# Nanobody variants against a Pseudomonadota heme-binding protein

The starting design is a 123-residue nanobody that sets all three CDR loops against its target, a heme-binding protein from Pseudomonadota, or possibly one domain of it. Every structure and outcome here is a prediction, with no affinity measurement behind it.

Target sequence: MATKPVPHQNPYGERISLELAKQIAEAGEVFATKMGWNATICICDDGGHPVLLHRMSNGQFGSVELTLAKAYGATAFRRSTGIFHDDLAAGKFNTFWHLRQEAAIPLEGGYPIIVGGKVIGGIGVSGVGAAGLADGDSQVALAALEVVKGK

Starting nanobody: AVQLQASGGGFVQPGGSLRLSCAASGFRIGYYNMGWFRQAPGKEREFVSAIEPAPSETYYADSVKGRFTISRDNSKNTVYLQMNSLRAEDTATYYCAATANLDVGSPGAQDYWGQGTQVTVSS

The two are predicted to dock like this:
Amino acid sequence: MATKPVPHQNPYGERISLELAKQIAEAGEVFATKMGWNATICICDDGGHPVLLHRMSNGQFGSVELTLAKAYGATAFRRSTGIFHDDLAAGKFNTFWHLRQEAAIPLEGGYPIIVGGKVIGGIGVSGVGAAGLADGDSQVALAALEVVKGK
Amino acid sequence: AVQLQASGGGFVQPGGSLRLSCAASGFRIGYYNMGWFRQAPGKEREFVSAIEPAPSETYYADSVKGRFTISRDNSKNTVYLQMNSLRAEDTATYYCAATANLDVGSPGAQDYWGQGTQVTVSS
């Protein structure tokens, strides 16, 4: 059995298919429904362009733009948007937040989608944090992304 | 203030087990690649294990694969290293680390380091 190489910077791969995006979004919606939450979920491709956006029927529409931005930011910077939230809260990169916050929205709930060691897109989730849960958007995203584990 | 607090080290006989913990404060571990490194006296710090935030893919150095298991509990903001079938060569100071960088195995790529916890495996 070949050993896994020590991980390094994940390159961008082939864009996510609509089929896989639907599976990821459905998994997130199943989890949110189970928790009694109303989430908005966006999947974008490796260029940050939306492939799908699902707003659960009782979801606030204010989440739509936030969710798009989270999917974009997680894909553009290949890291969780929660990192941006933590950096802002710690007072890091103050000039960046004044100039370009829309490119790296400092709100948790965005994650890159990694398959075969390559970033093929990103997920954004919004609408759960409004229920008073600090990491609820991320919980939905993590549940959704279990679909790609091992791929 | 960001802190990574590693604990759970100690003295153990060969074949024994230990469980290391790394409690984080000042950031959420579910956003980062979390990892364990170790350094024996007179040697370079080396990669042991890492876990990605989403999905939770895991990686292991060849020397520990099958014996060590990395895990995390985001609700407790804590990463664990279960070390089984310990050998004398596992004796080292163990460090937890976090990085947003996808090169999780390089000591130079880590954004945060914890204080070490000593693991000593000896008859």
């Amino acid at each position: 059995m070949a050993t896994k190489p020590v991980p390094h910077q994940n390159p961008y791969g082939e864009r996510i298919s609509l089929e896989l995006a639907k599976q990821i979004a459905e998994a997130g919606e199943v989890f949110a429904t189970k928790m009694g939450w109303n989430a908005t979920i966006c999947i974008c491709d490796d260029g940050g362009h939306p492939v799908l956006l699902h707003r659960m029927s009782n979801g606030q529409f204010g989440s739509v733009e936030l969710t798009l931005a989270k999917a974009y930011g997680a894909t553009a910077f290949r890291r969780s948007t929660g990192i941006f939230h933590d950096d802002l809260a710690a007072g890091k990169f103050n000039t960046f937040w004044h100039l370009r916050q829309e490119a790296a929205i400092p709100l948790e709930g965005g994650y890159p989608i990694i398959v075969g060691g390559k970033v093929i897109g990103g997920i954004g989730v919004s609408g759960v944090g409004a229920a008073g849960l600090a990491d609820g958007d991320s919980q939905v995203a993590l549940a959704a992304l279990e679909v790609v584990k091992g791929k | 203030a960001v802190q990574l607090q590693a604990s759970g080290g100690g003295f153990v006989q060969p074949g024994g087990s230990l469980r290391l913990s790394c409690a984080a404060s000042g950031f959420r571990i579910g956003y980062y690649n979390m990892g364990w490194f170790r350094q024996a006296p007179g040697k370079e710090r080396e990669f042991v294990s890492a876990i990605e935030p989403a999905p939770s893919e895991t990686y292991y150095a060849d020397s520990v694969k099958g014996r060590f298991t990395i895990s995390r509990d985001n609700s407790k903001n804590t990463v664990y290293l279960q070390m089984n079938s310990l050998r004398a060569e596992d004796t080292a100071t163990y460090y937890c680390a976090a990085t947003a960088n996808l090169d999780v195995g390089s000591p130079g790529a880590q954004d945060y380091w914890g204080q070490g916890t000593q693991v000593t495996v000896s008859s």

Numbering runs sequentially along each chain and follows no antibody scheme. In CDR1, Y31 lies against target S80, G82, I83, D86 and E108, and the neighboring Y32 also rests on target I83. The backbone of binder G30 hydrogen-bonds to target Y111, while binder R28 forms a salt bridge with target D135 and a backbone hydrogen bond to target D86.

CDR2 uses A54, P55 and E57 to cover target Y111 and the stretch from L145 to G150. In CDR3, A100 meets target R79, and binder L102 and D103 follow the target loop from H8 to N10. Each step mutates the parent, meaning the best design so far.

## Step 1: A54T, E57D and L102T

Together, A54T, E57D and L102T underperform the parent in silico by a wide margin. In the parent, A54 sits against target Y111 and L145, E57 hydrogen-bonds to the backbone of target G150, and L102 lies along target Q9 and N10. The variant cannot be placed reliably. Crowding at 54, shorter reach at 57 or lost nonpolar surface at 102 could each contribute.

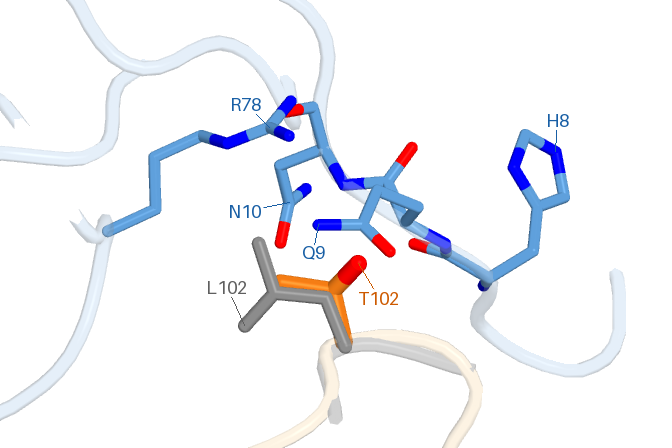
L102T laid onto the parent's pose, with the old side chain gray, the new one orange, and target H8, Q9, N10 and R78 blue. The close-ups each come from a single predicted structure, whose polar contacts are dashed; the text counts only contacts that most of the models share.

## Step 2: A54S, E57L and D103R

A54S, E57L and D103R heavily underperform in silico, leaving no dependable pose. Leucine cannot replace the glutamate's hydrogen bond to target G150, serine adds polarity beside target L145, and arginine reverses the charge next to target H8. Any of these might be responsible.

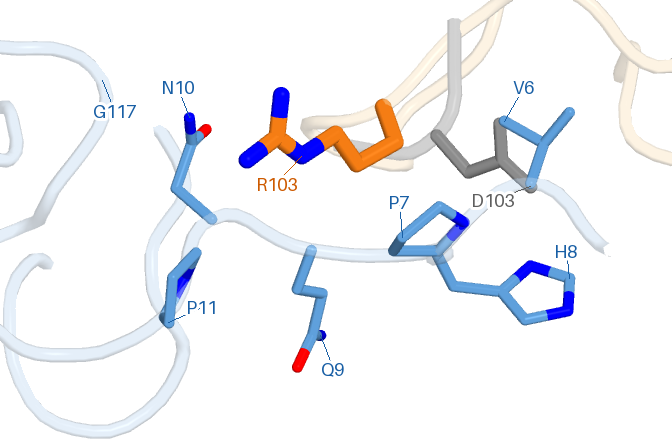
D103R beside the target segment from V6 to P11.

## Step 3: Y31K

Y31K alone underperforms severely in silico. The tyrosine spreads over target S80, G82, I83, D86 and E108, whereas the lysine variant has no convincing placement. A positive charge might seem to suit those acidic residues, but a flexible chain probably cannot stand in for the flat ring.

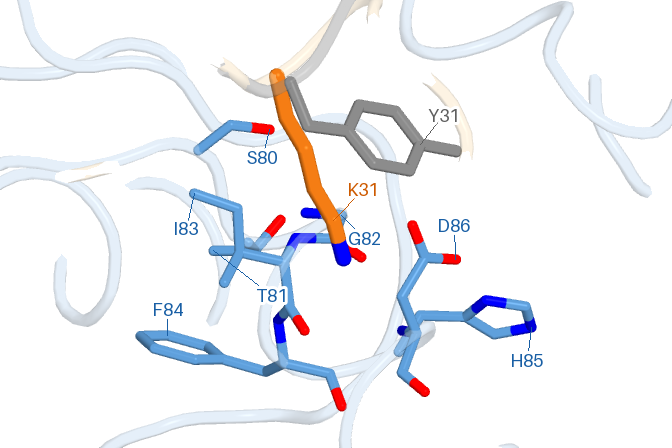
Y31K laid onto the parent's pose, beside target residues S80 to D86.

## Step 4: P55L and N101S

With P55L and N101S, the design greatly underperforms in silico and its pose becomes uncertain. Binder P55 nestles against target L145, V148 and K149, while binder N101 only grazes target Q9. The proline looks the likelier loss, since leucine keeps its hydrophobicity but not its restraint on the backbone.

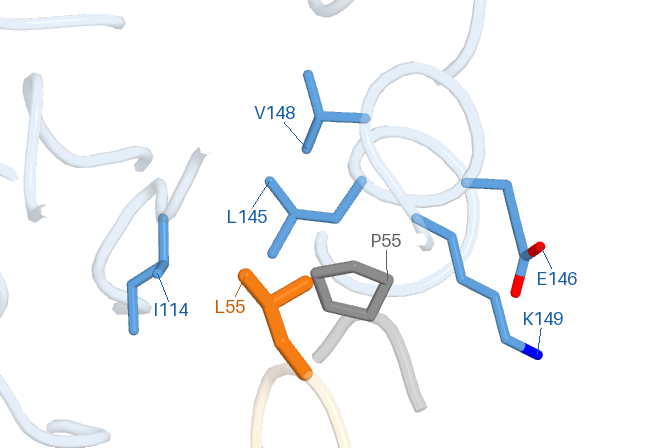
P55L with target I114, L145, E146, V148 and K149.

## Step 5: S56N, N101S and L102Y

The combination of S56N, N101S and L102Y underperforms in silico. Binder S56 and N101 make only glancing contacts in the parent, but L102 pairs its backbone with target H8 and rests on target Q9 and N10. Tyrosine may be too bulky there, though no trustworthy pose is available to check.

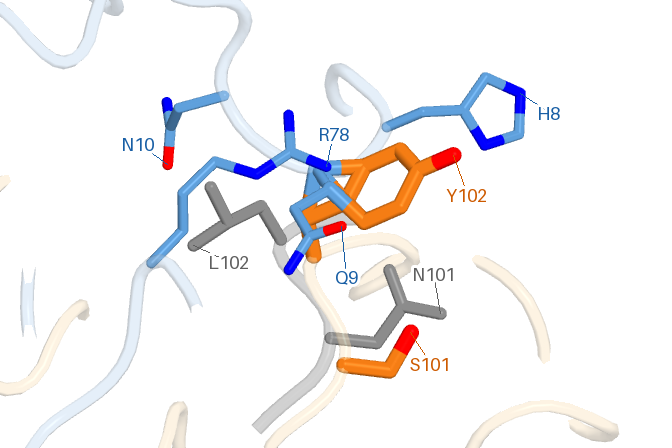
L102Y and N101S near target H8, Q9, N10 and R78.

## Step 6: Y59W and V104L

Y59W with V104L performs about level with the parent in silico. Neither position holds a lasting target contact before or after, which may be why the extra bulk is tolerated. Binder D103 loses its contact with target H8 at no evident cost. Neither mutation is kept.

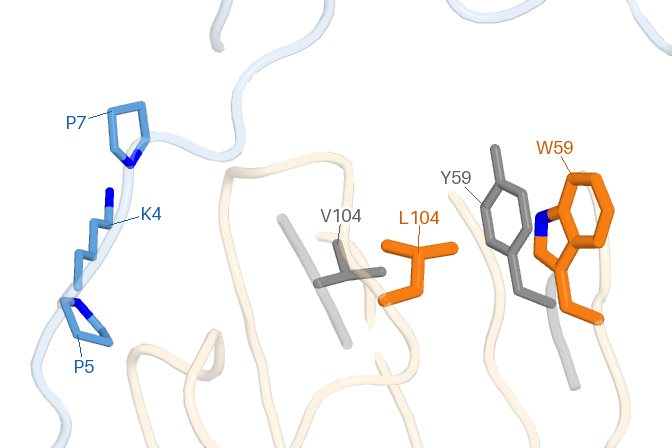
Y59W and V104L with target K4, P5 and P7.

## Step 7: P55V and D103M

Pairing P55V with D103M underperforms badly in silico, and the complex is poorly defined. The pair replaces the proline against target L145, V148 and K149 and the aspartate against target H8. As in step 4, another hydrophobic residue may be a poor substitute for proline, but again a second mutation clouds the reading.

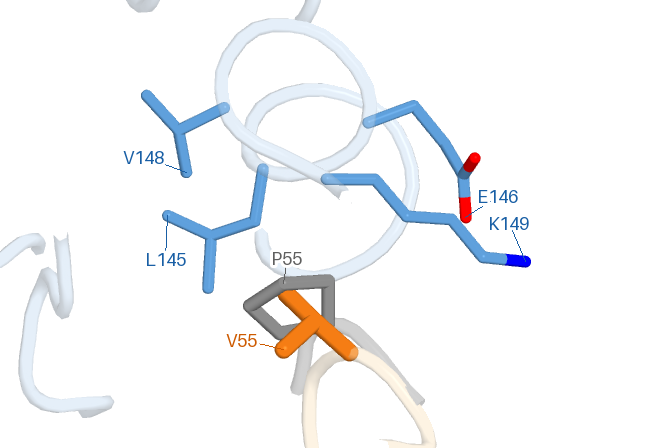
P55V beside target L145, E146, V148 and K149.

## Step 8: G105K

G105K roughly matches the parent in silico. Neither glycine nor lysine engages the target consistently, so the added charge apparently finds no partner. The starting design remains the parent.

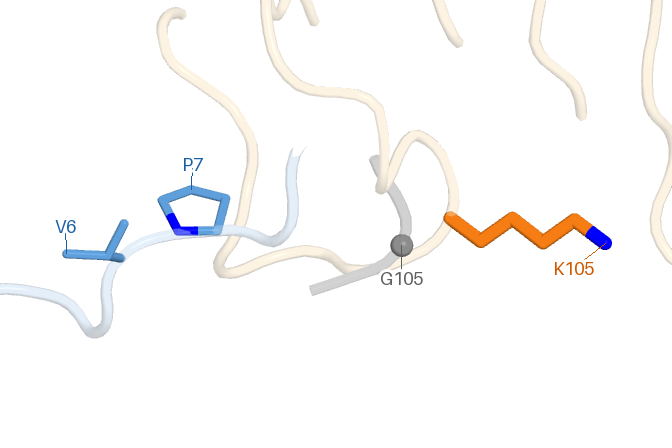
G105K with target V6 and P7.

## Step 9: G30M

G30M outperforms the parent in silico by a large margin. The backbone hydrogen bond to target Y111 survives, and the new side chain lies against target D135, S138 and L142. Methionine is flexible and largely nonpolar, so it plausibly fills space that glycine leaves empty.

Nearby, binder P53 now contacts target Y111, and binder R28 settles against target D135 while giving up its backbone hydrogen bond to target D86. As the only mutation, G30M earns the credit, and it is carried forward.

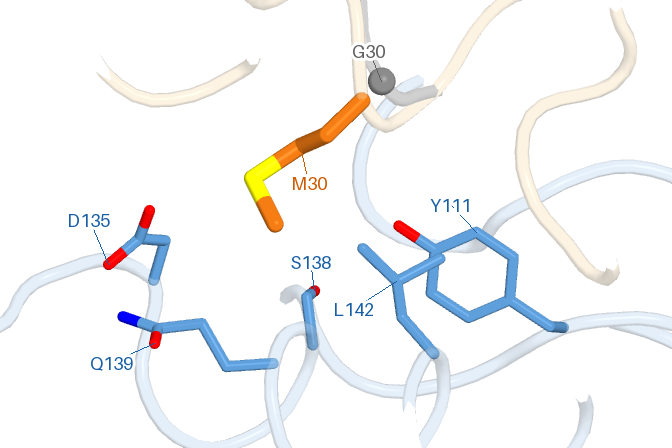
G30M among target Y111, D135, S138, Q139 and L142.

## Step 10: Y31R

Y31R strongly underperforms the new parent in silico. Arginine forms salt bridges with target D86 and E108 but drops the tyrosine's contact with target I83. Elsewhere, binder Y32 gains a hydrogen bond to target D86 and binder D62 meets target M1, while binder R28, P53 and P55 lose packing against target D135, Y111 and L145, respectively. Charge pairing apparently does not repay the lost ring and the looser fit around it.

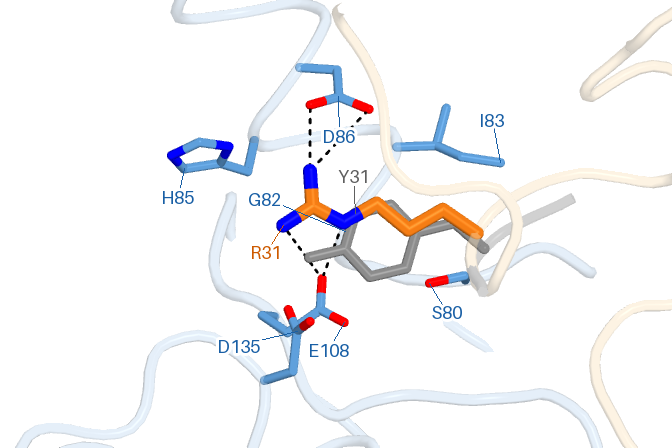
Y31R with target G82, I83, D86, E108 and their neighbors.

## Step 11: F27R, L102V and S106D

The variant carrying F27R, L102V and S106D outperforms the parent in silico. Where phenylalanine only brushes target D86, arginine lies against it and forms a salt bridge with target D87, despite the like charge of target K92 nearby. Valine at 102 keeps target Q9 and N10 and trades target R78 for H8. Position 106 has no persistent contact either way.

The salt bridge is an appealing explanation, but no variant isolates it. All three mutations pass into the new parent.

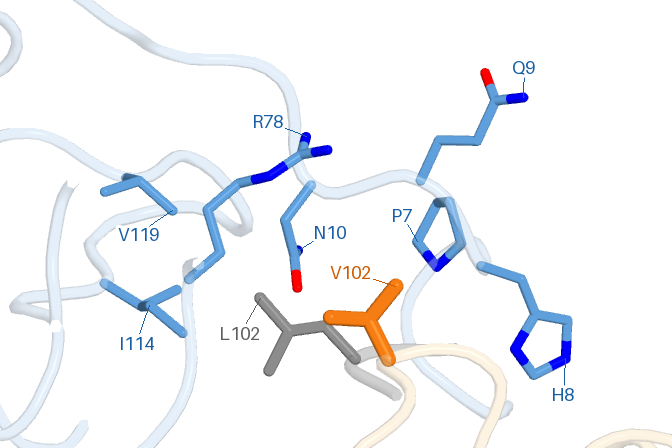
L102V near target P7, H8, Q9, N10 and R78.

## Step 12: A54V, Y59F and G105I

A54V, Y59F and G105I underperform sharply in silico. The contacts do not explain it: valine meets target Y111, L142 and L145 just as alanine does, and the other two positions stay uninvolved. Because 59 and 105 tolerate other substitutions, suspicion falls on the branched valine, which may be too large for its site.

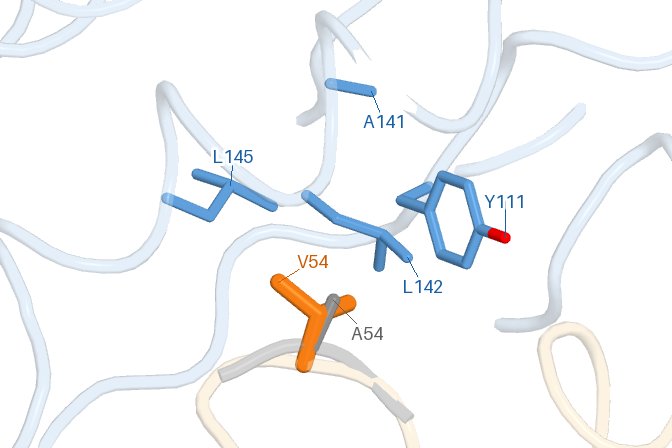
A54V with target Y111, A141, L142 and L145.

## Step 13: M30W, E57S and D103T

Introducing M30W, E57S and D103T makes the design underperform greatly in silico, with no credible placement. Rigid tryptophan may overfill the methionine's site at target D135, S138 and L142. Serine is probably too short to reach target G150, and threonine may disturb the hydrogen bonds that this parent's D103 makes to target H8.

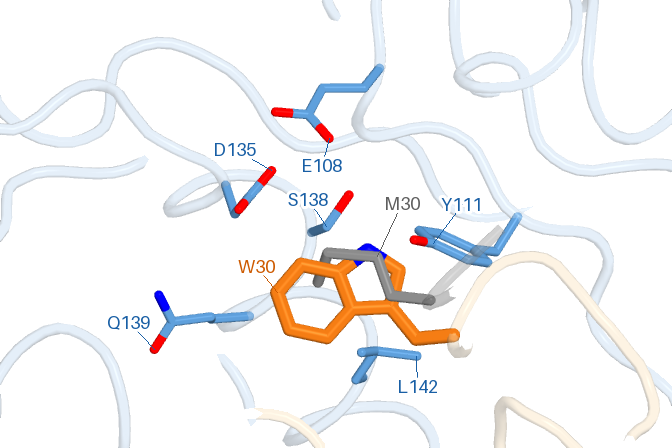
M30W among target E108, Y111, D135, S138, Q139 and L142.

## Step 14: Y31W

On its own, Y31W underperforms in silico. Tryptophan retains target S80, G82, D86 and E108 and adds a hydrogen bond to target S138, but no longer contacts target I83. The penalty is milder than for lysine or arginine, suggesting that a ring suits the site but this one is oversized.

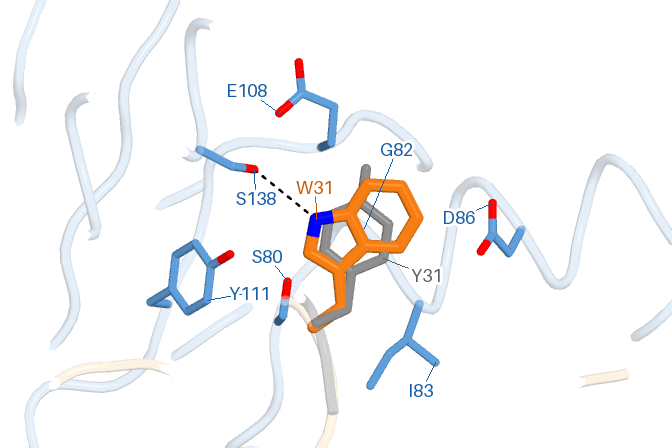
Y31W with target S80, G82, I83, D86, E108, Y111 and S138.

## Step 15: Y31H and P53V

Y31H with P53V outperforms the parent in silico. Histidine stays against target S80 and G82 and hydrogen-bonds to target S80 and Y111, giving up the tyrosine's contacts with target I83, D86 and E108. Losing I83 is therefore unlikely to explain steps 10 and 14 by itself. Position 53 only skims target Y111 and L142, before and after.

Binder R28 swaps its salt bridge with target D135 for bridges to target D86 and E108, and hydrogen-bonds to target H85. The smaller ring may make room for it, although P53V could also contribute by reshaping CDR2. Binder A54 and A100 lose contact with target Y111 and R79, respectively. Both mutations are kept.

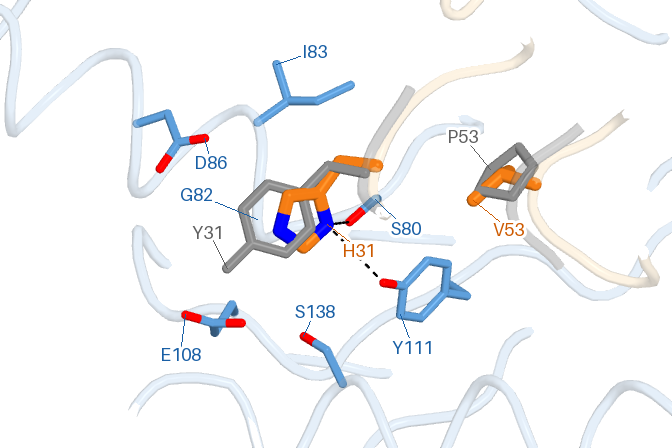
Y31H and P53V with target S80, G82, D86, E108, Y111 and their neighbors.

## Step 16: V102T

V102T leaves performance in silico essentially unchanged. Valine rests on target Q9 and N10, while the similarly shaped threonine keeps N10, hydrogen-bonds to it, and pairs its backbone with target H8. The new bonds may only offset the lost packing and the cost of taking a hydroxyl out of water. Valine stays.

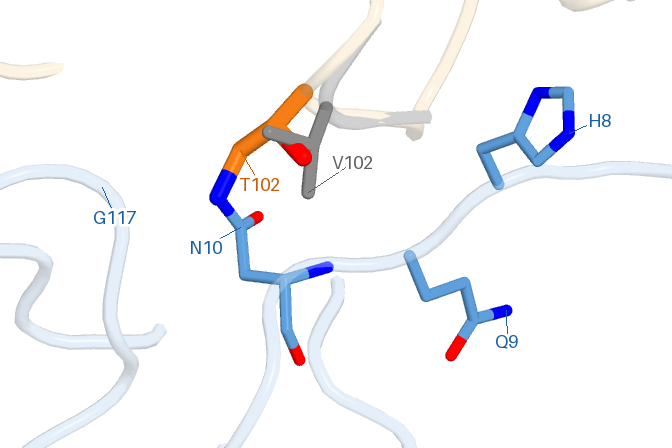
V102T beside target H8, Q9, N10 and G117.

## Step 17: R27Q, A54K and D103E

Combined, R27Q, A54K and D103E underperform drastically in silico, and no reliable pose emerges. Glutamine lacks the charge for a salt bridge with target D87, and lysine brings a long, charged chain to the alanine's spot against target L145. Both seem likelier causes than the change at binder D103, which hardly reaches target H8 in this parent.

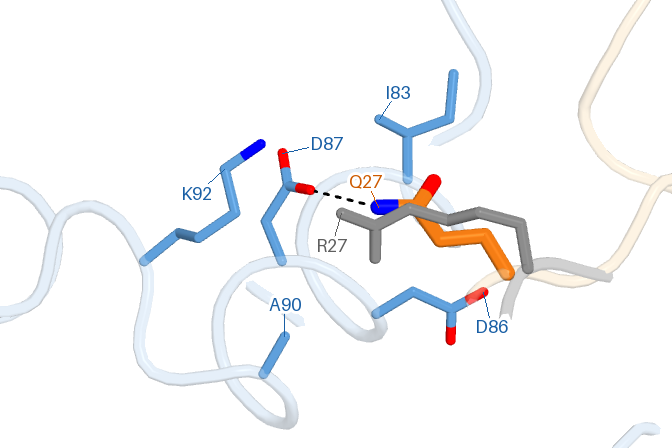
R27Q with target I83, D86, D87, A90 and K92.

## The final design

The best design of the series comes from step 15 and carries F27R, G30M, Y31H, P53V, L102V and S106D. It far outperforms the start in silico, and its interface is predicted with confidence.

Final nanobody: AVQLQASGGGFVQPGGSLRLSCAASGRRIMHYNMGWFRQAPGKEREFVSAIEVAPSETYYADSVKGRFTISRDNSKNTVYLQMNSLRAEDTATYYCAATANVDVGDPGAQDYWGQGTQVTVSS

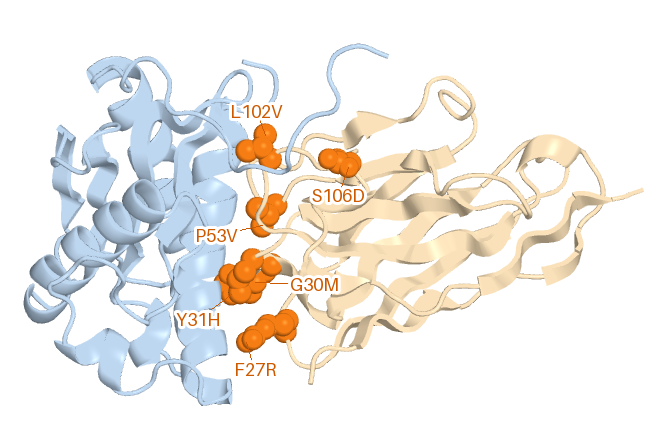
The whole final complex, with the target pale blue, the binder pale orange, and side chains that differ from the start as orange spheres.

## What this target wants from a binder

The predictions favor an interface built around CDR1. The clearest preference is for methionine at binder position 30, reaching target D135, S138 and L142 while its backbone holds target Y111. Position 31 does best with a modest ring, either tyrosine or, alongside V53, histidine. Arginines at 27 and 28 complement the target's acidic D86, D87 and E108, though neither is tested alone.

In CDR2, the models favor a small alanine at 54 against target L145, proline at 55 against target V148 and K149, and glutamate at 57 reaching target G150. Every variant that alters these fares much worse, always in company with other mutations. Binder S56 adds hydrogen bonds to target E146 and K149. In CDR3, a compact valine or threonine at 102 suits the target loop around N10.

The predictions argue against lysine, arginine or tryptophan at 31 and, less directly, against added bulk at 54 or large aromatics at 30 and 102. Larger side chains at 59, 104 and 105, which make no sustained target contact, bring no predicted gain.